# Reading a minibinder's interface with a universal stress protein

The surface this binder covers on its target, a bacterial universal stress protein, spans a helix face, a beta strand near the C-terminus and the surrounding loops. The binder has 75 residues and approaches mainly through its first two strands.

Target sequence: MQPITDILVPTDFSDHARYALEYAAELARRLGATLHILHVIEPIIYPAEWGYSQVGLTELEQELHRMAQQELDKLVEALRAEGLAVRAEILHGRASEQIVRYAQEHGIGLISIGTHGRGGLEHFLFGSTTERVLRKAPCPVLAVRLPQGEQSRG

Starting binder: SKKKKKIVLPLKLEKDKPGIEIELFIIEDNDGVRITQDEDGNVEVETTDGPDVEVTEEEDEDGDTIVTIVATYED

This is the structural model for those sequences.
């Protein structure tokens, strides 16, 4: 049987995503797997009556992409300095759909995803993105939760 | 029929990072593993009644717990 060769870590750069990445990185070291870090930028949707122009929204989206690229580059540089094989990508769209699609297209053997919802081994609800990923993932999912009441924003 | 896959996950739980909960969701038969670490660093492992999941715990030389999950499933 082939070992896991590719591990996907979706991130929104939050603390719970950082914990999921830490466990995935350690697994990647032990298994010799490639770590895939994915950030999904979801569409910005505002009612037109709020006064935003299309030019202002385009500039905001470009800035969000640039900020995400900077955070992603920091993660990749640090992980590669530890000797890990790392790939990273920024996608646009609905996060759950892009995560599942990426996992299918790249032969991902494990998804490591952070969540702050309460869950169990039953079909208990997580955050909406995690819940959708769990239902449609083409591979096993490692869900990592932060301690109750200790959700740092750092 | 579909081919069987085997997943082997050696999860390292550091004793200085207590209060974390990890769940592994396996596609077939809803087999899963829940791992919790309390504020004292003690590790608890819960599994479903599935026959295709085995879990072992060992302590490394630094006092950290290695939880190894072995699951066999079909995709």
């Amino acid at each position: 049987m082939q070992p896991i060769t590719d591990i996907l870590v979706p991130t929104d750069f939050s603390d719970h995503a950082r914990y999921a990445l830490e466990y995935a990185a350690e697994l990647a070291r032990r298994l010799g797997a490639t770590l895939h870090i994915l950030h999904v930028i979801e569409p910005i949707i505002y009612p037109a009556e709020w006064g935003y122009s299309q030019v202002g929204l385009t500039e905001l989206e470009q800035e969000l992409h640039r900020m995400a690229q900077q955070e992603l580059d920091k993660l990749v540089e640090a992980l590669r300095a530890e000797g890990l094989a790392v790939r990273a990508e920024i996608l646009h769209g609905r996060a759950s759909e892009q995560i599942v699609r990426y996992a299918q297209e790249h032969g991902i053997g494990l998804i490591s995803i952070g969540t702050h919802g309460r869950g169990g081994l039953e079909h208990f609800l997580f955050g909406s993105t995690t819940e959708r990923v769990l239902r449609k993932a083409p591979c096993p999912v490692l869900a990592v939760r932060l301690p109750q009441g200790e959700q740092s924003r750092g | 029929s579909k081919k069987k896959k085997k997943i082997v996950l050696p999860l390292k739980l550091e004793k200085d990072k207590p209060g974390i909960e990890i769940e592994l969701f396996i596609i077939e038969d809803n087999d899963g593993v829940r791992i919790t670490q309390d504020e004292d660093g003690n590790v608890e492992v819960e599994t479903t009644d599935g026959p295709d999941v085995e879990v072992t715990e060992e302590e490394d030389e630094d006092g950290d717990t290695i939880v190894t999950i072995v699951a066999t499933y079909e995709d």

All structures and effects here are computed, and none is confirmed by experiment. Each round makes substitutions in the binder and is compared with the parent sequence, the best design up to that point.

## The chain ends and the rim

Q: Binder Lys6 rests on target Met1, and binder Pro18 grazes target Pro147. What does p.Lys6Tyr/p.Pro18Trp do in round 1?

A: It is predicted to destabilize the complex greatly. The variant cannot be placed reliably, so it is unclear which bulky ring is responsible.

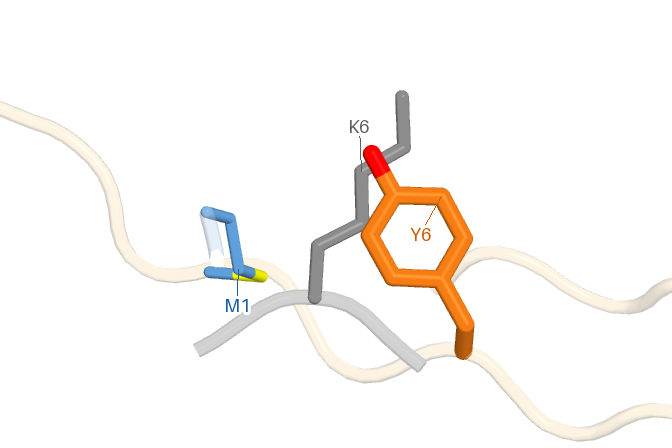
p.Lys6Tyr overlaid on the parent's pose near target Met1, with the old side chain gray, the new one orange and target residues blue. These views use one predicted model apiece and draw its polar contacts as dashes; the description keeps to bonds found in a majority of the models.

Q: Binder Lys4 has no lasting contact with the target. How does p.Lys4Leu fare in round 2?

A: The substitution is predicted to be neutral. Leucine finds no partner either, so its greasiness probably goes unused.

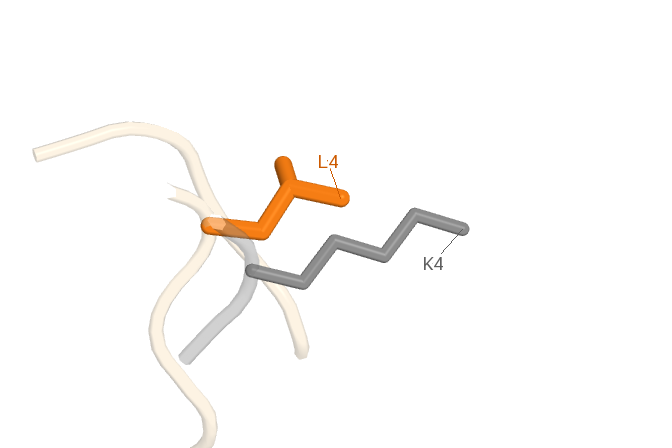
p.Lys4Leu, with no target residue near enough to draw.

Q: Binder Gly19 brushes target Leu146 and Pro147. Binder Phe25 lies against target Phe126, Leu134 and Ala143, with a backbone hydrogen bond to Val141. What follows from p.Gly19Val/p.Phe25Trp in round 3?

A: The pair is predicted to be neutral and is not kept. Val19 meets target Pro147, binder Pro18 gains target Tyr19, and Trp25 retains everything but Ala143. This hydrophobic patch seems to accept a larger ring.

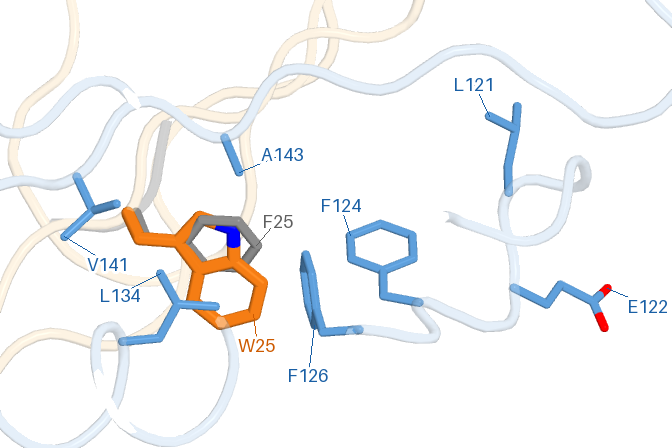
p.Phe25Trp near target Phe126, Leu134, Val141 and Ala143.

Q: Binder Ile7 touches target Ile4 and Pro140, Gly19 is as before, and binder Glu28 has no steady partner. What does round 4's p.Ile7Val/p.Gly19Asn/p.Glu28Gly do?

A: This variant is expected to be a stronger binder and becomes the parent sequence. Val7 keeps only target Ile4, Asn19 settles on target Pro147, and Gly28 touches nothing. Binder Arg34 also no longer sits close to target Arg145, which may ease repulsion. No single substitution can be credited.

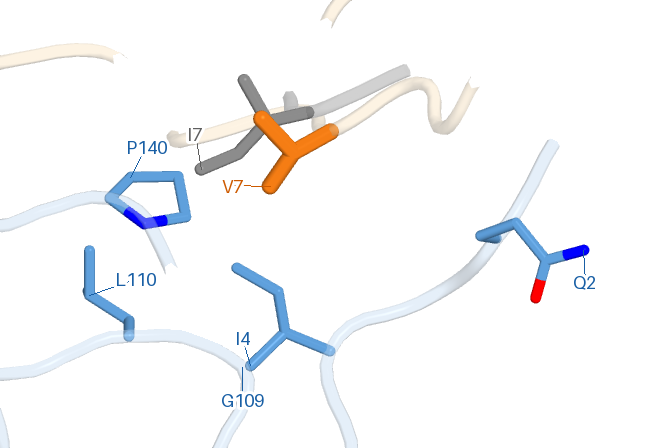
p.Ile7Val near target Ile4, Leu110 and Pro140.

## The paired strands and the adjoining loop

Q: Binder Ile20 contacts target Tyr23 and Val144, binder Asp29 skims target Leu134, and binder Gln37 makes no steady contact. What comes of p.Ile20Val/p.Asp29Gly/p.Gln37Phe in round 5?

A: The set is predicted to be deleterious. Val20 reaches only Tyr23, while positions 29 and 37 gain nothing. Binder Ile22 loses target Val144, and binder Lys12 nears the like-charged target Arg30. A shorter side chain at 20 may leave this patch underfilled.

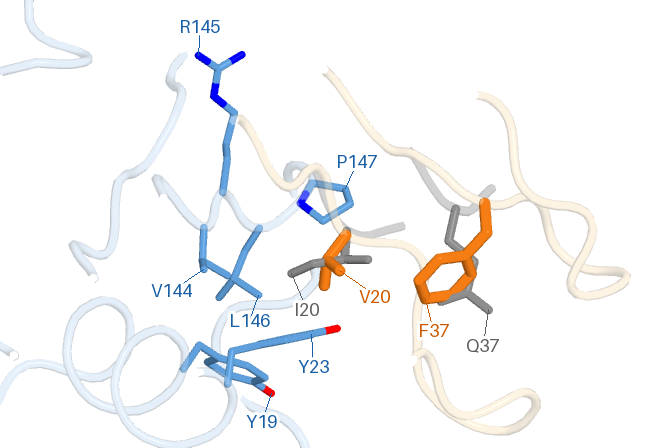
p.Ile20Val/p.Gln37Phe, with target Tyr19, Tyr23 and Val144.

Q: Binder Val8 grazes target Met1 and Leu31. Binder Glu23 touches target Phe124 and pairs its backbone with Ala143, and Phe25 keeps its starting contacts. What about p.Val8Glu/p.Glu23Arg/p.Phe25Trp in round 6?

A: A far weaker binder is expected, and no dependable pose emerges. Trp25 is tolerated in round 3, so suspicion falls on the new acid near hydrophobic residues or the charge reversal near target Arg145.

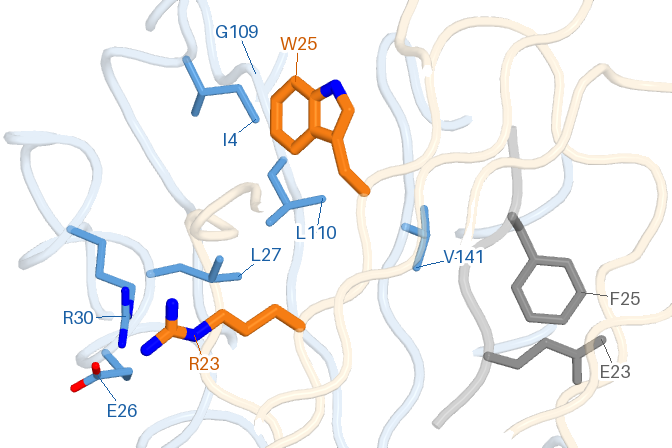
p.Glu23Arg/p.Phe25Trp overlaid on the parent's pose, with target Ile4, Leu27, Arg30 and Val141.

Q: Binder Leu13 and Leu24 lean on target Tyr23 and Leu142, respectively. Binder Glu21 touches target Phe124 and holds Arg145 through packing, a backbone hydrogen bond and a salt bridge. How does p.Leu13Val/p.Glu21Tyr/p.Leu24Ala fare in round 7?

A: It is predicted to be highly deleterious, leaving the binder's position uncertain. Tyrosine cannot form the salt bridge and both leucines shrink, so several losses may add up.

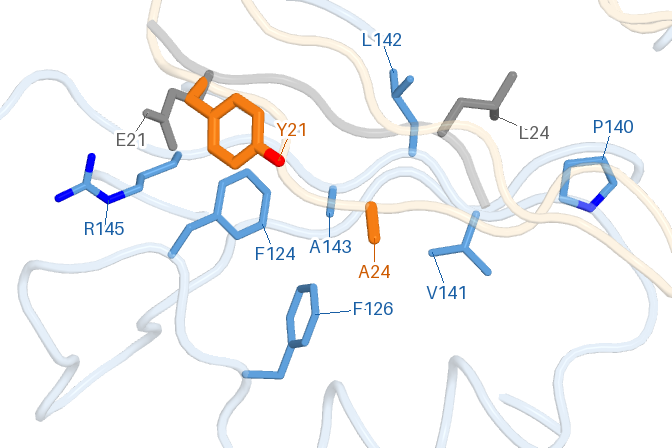
p.Glu21Tyr/p.Leu24Ala overlaid on the parent's pose near target Phe124, Leu142 and Arg145.

Q: Binder Ile27, in the loop after the second strand, touches target Pro138 and Cys139. What does p.Ile27Pro do in round 8?

A: This lone substitution is predicted to stabilize the complex and is carried forward. Pro27 sits against target Cys139 and Pro140, and binder Ile26 also gains Pro140. Proline's rigid ring may hold the loop in a shape that suits this surface.

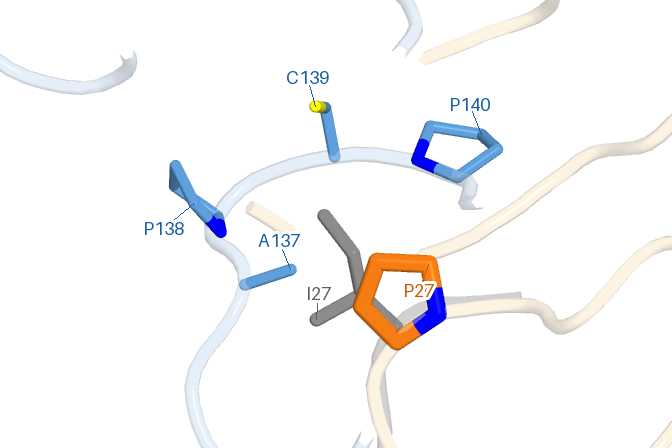
p.Ile27Pro beside target Pro138, Cys139 and Pro140.

Q: Binder Leu24 rests on target Leu142, while the terminal binder Asp75 has no steady partner. What follows from p.Leu24Phe/p.Asp75Gln in round 9?

A: The pair is predicted to be beneficial and joins the parent sequence. Phe24 spans target Pro140 and Leu142, and Gln75 hydrogen-bonds to the backbone of target Pro138. Binder Leu11 and Glu23 gain contacts, while binder Leu9 and Pro10 shed some. Either the broader ring or the new bond could account for the gain.

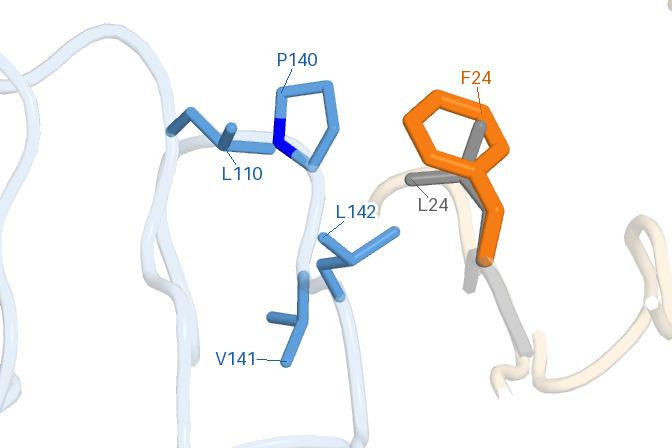
p.Leu24Phe near target Leu110, Pro140 and Leu142.

## The helix face and the strand beside it

Q: Binder Leu9 contacts target Leu27 and Leu110, whereas binder Asp29 and Glu74 have no lasting contacts. What does round 10's p.Leu9Val/p.Asp29Gly/p.Glu74Val do?

A: A stronger binder is expected, and all three substitutions are kept. Val9 holds only target Leu27, which binder Pro10 regains, and Gly29 and Val74 touch nothing. The recent gains at binder Leu11 and Glu23 disappear. These contacts do not explain the improvement.

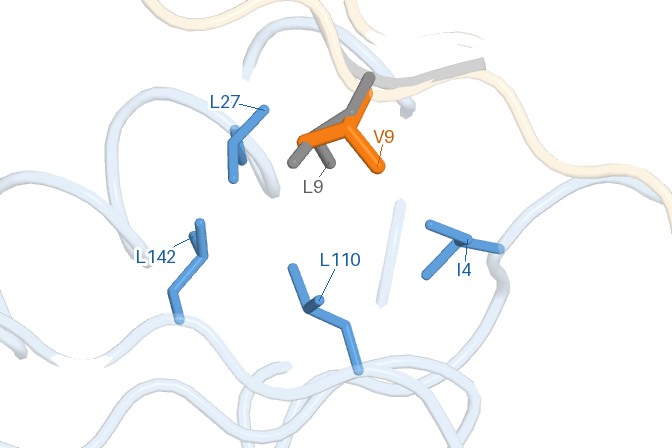
p.Leu9Val near target Ile4, Leu27, Leu110 and Leu142.

Q: Binder Ile20 now lies against target Tyr19, Tyr23 and Val144. How does p.Ile20Met fare in round 11?

A: It is predicted to be neutral, so isoleucine stays. Met20 gives up Val144 but covers both tyrosines, suggesting that a similarly large hydrophobic side chain suffices.

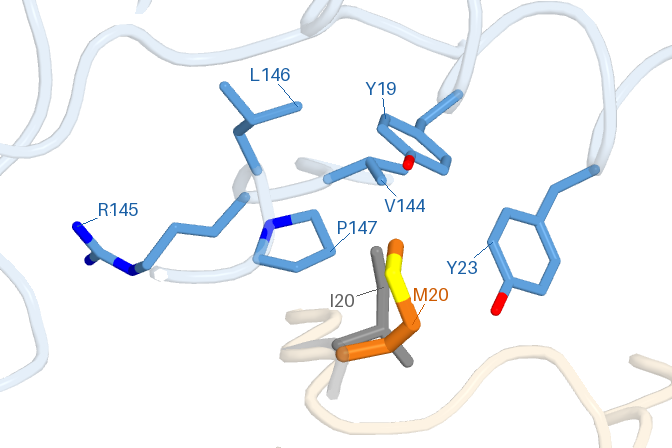
p.Ile20Met near target Tyr19, Tyr23 and Val144.

Q: Binder Ile22 touches target Tyr23 and Val144. Binder Phe25 covers target Phe126 and Leu134 and bonds to the backbone of Val141. What comes of p.Ile22Tyr/p.Phe25Ala in round 12?

A: Together they are predicted to destabilize the complex. Tyr22 trades Tyr23 for target Leu142, and Ala25 keeps only the backbone bond. The binder's first strand loses contacts with target Leu27 and Leu31 and gains some with Tyr23. Losing the ring at 25 is a plausible cause, though Tyr22 may contribute.

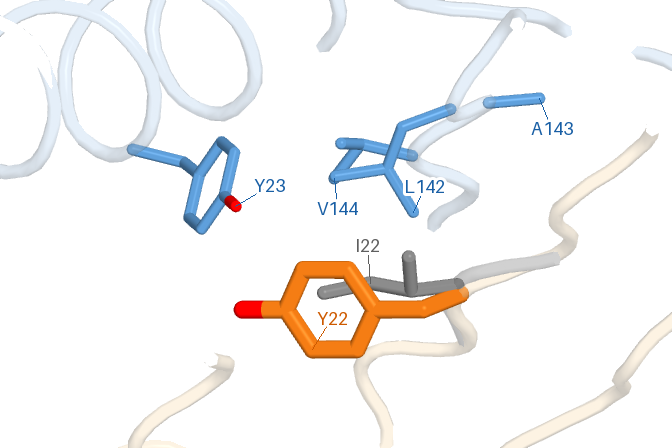
p.Ile22Tyr near target Tyr23, Leu142 and Val144.

Q: Binder Glu23 pairs its backbone with target Ala143. What does p.Glu23Asp do in round 13?

A: The shorter acid is predicted to be neutral and is not adopted. The bond persists, as fits a contact made by the main chain.

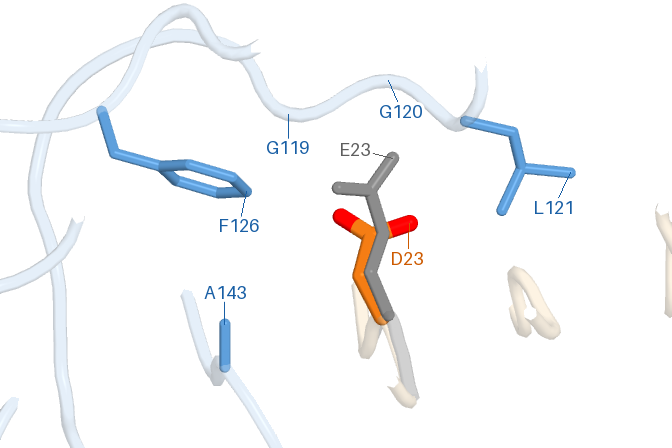
p.Glu23Asp near target Gly120, Phe126 and Ala143.

Q: Binder Pro18 just reaches target Glu150, and binder Phe25 still engages target Phe126, Leu134 and Val141. What about p.Pro18Asn/p.Phe25Tyr in round 14?

A: The pair is predicted to be neutral, and the parent sequence stands. Asn18 has no steady partner, Tyr25 adds target Phe124, and binder Ile20 loses target Tyr19 and Val144. Another aromatic ring apparently serves at 25.

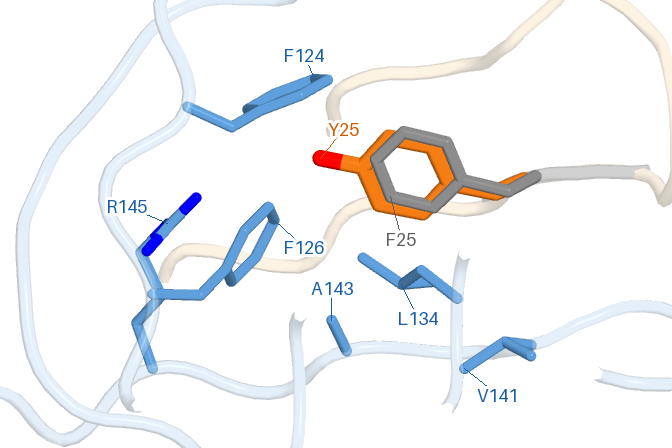
p.Phe25Tyr near target Phe124, Phe126 and Leu134.

Q: Binder Lys17 forms a salt bridge with target Glu22. Binder Ile20 touches target Tyr19, Tyr23 and Val144, and binder Pro27 meets target Cys139 and Pro140. What follows from p.Lys17Phe/p.Ile20Ala/p.Pro27Ser in round 15?

A: This variant is expected to be a weaker binder. Phe17 lies against Glu22 and Tyr23 without a charge pair, Ala20 keeps only Tyr23, and Ser27 loses its grip. Binder Phe25 regains target Ala143, probably too little to offset these losses.

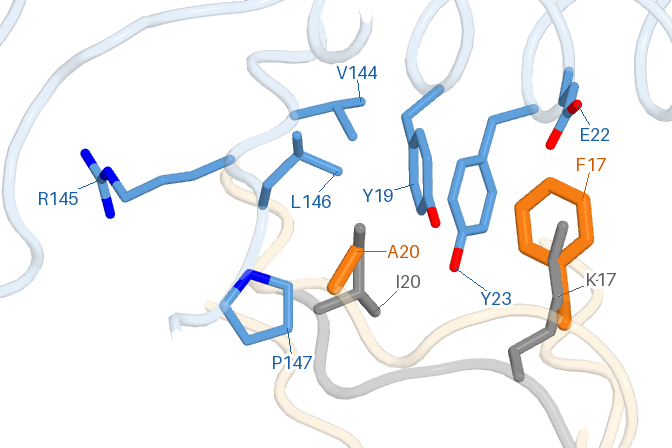
p.Lys17Phe/p.Ile20Ala near target Tyr19, Glu22, Tyr23 and Val144.

## Around target Pro140 and Leu27

Q: Binder Pro18 grazes target Glu150, binder Phe24 spans target Pro140 and Leu142, and binder Phe25 engages target Phe126, Leu134 and Val141. How does p.Pro18Met/p.Phe24Gly/p.Phe25Trp fare in round 16?

A: It is predicted to destabilize the complex severely, with no trustworthy pose. Gly24 is the likeliest cause, since glycine removes the packing and favors strands poorly, but it is not tested alone.

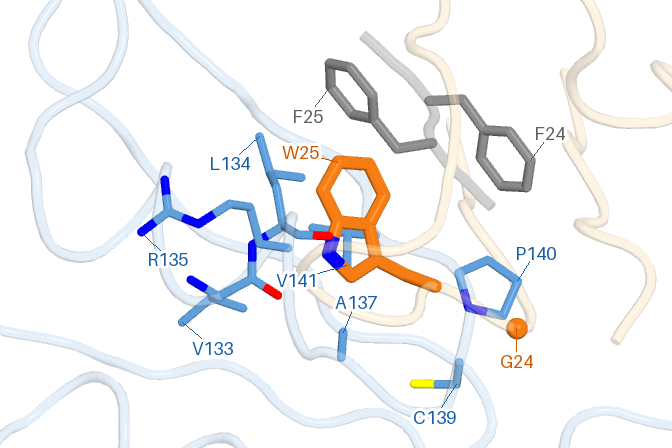
p.Phe24Gly/p.Phe25Trp overlaid on the parent's pose near target Leu134, Pro140 and Val141.

Q: With binder Phe24 on target Pro140 and Leu142, what does p.Phe24Trp do in round 17?

A: By itself it is predicted to be highly deleterious. Trp24 touches the same two residues, so the contacts offer no explanation. The double ring may be too large for the site.

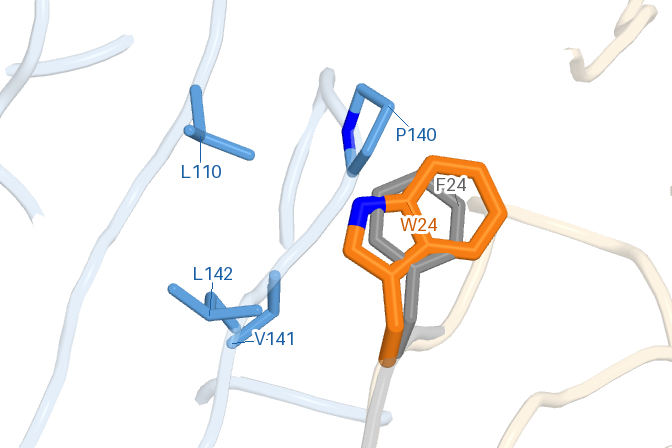
p.Phe24Trp near target Leu110, Pro140 and Leu142.

Q: Binder Lys5 touches target Gln2, binder Val9 touches target Leu27, and binder Lys17 pairs with target Glu22. What comes of p.Lys5Ser/p.Val9Gln/p.Lys17Asn in round 18?

A: The variant is expected to be a much weaker binder and cannot be positioned reliably. A polar amide on a hydrophobic patch and the loss of the charge pair may both contribute.

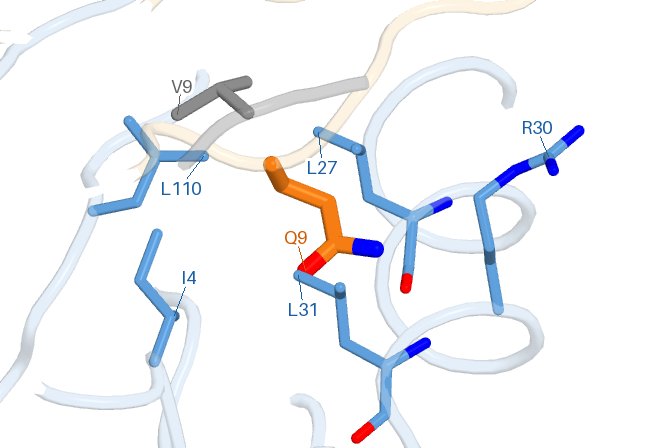
p.Val9Gln overlaid on the parent's pose near target Leu27, Leu31 and Leu110.

## The interface as a whole

The best design comes from round 10 and carries the substitutions of rounds 4, 8, 9 and 10. It is expected to be a far stronger binder than the starting design, and its interface is predicted with confidence.

Final binder: SKKKKKVVVPLKLEKDKPNIEIEFFIPGGNDGVRITQDEDGNVEVETTDGPDVEVTEEEDEDGDTIVTIVATYVQ

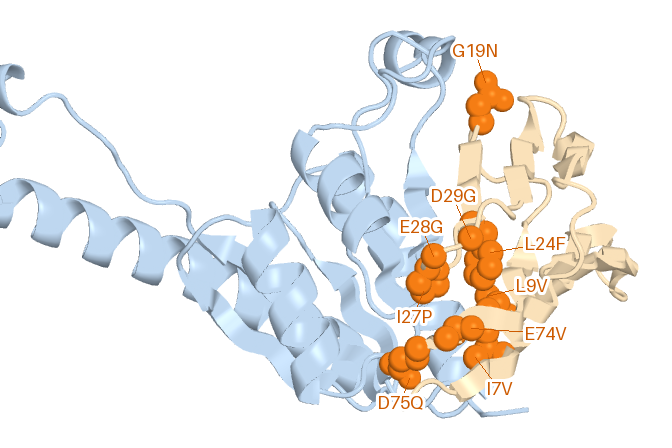
The final complex, with the target pale blue, the binder pale orange and side chains that differ from the start as orange spheres.

The predictions favor a binder strand whose positions 21, 23 and 25 pair their backbones with target Arg145, Ala143 and Val141. Along it, they favor sizeable aliphatic side chains at 20 and 22 against target Tyr23 and Val144, phenylalanine at 24 over target Pro140 and Leu142, and an aromatic ring at 25 on target Phe126 and Leu134. Proline at binder position 27, beside target Cys139 and Pro140, is the one gain shown in isolation.

The favored design also keeps binder positions 9, 10, 11 and 13 hydrophobic against the target helix bearing Tyr23, Leu27 and Leu31. Binder Lys17 and Glu21 supply salt bridges to target Glu22 and Arg145, and either acid serves at binder position 23.

The clearest thing to avoid is tryptophan at binder position 24. On weaker evidence from combined substitutions, the predictions also disfavor small side chains at 20, 24 or 25, polar ones at 8 or 9, arginine at 23, and the loss of either salt bridge.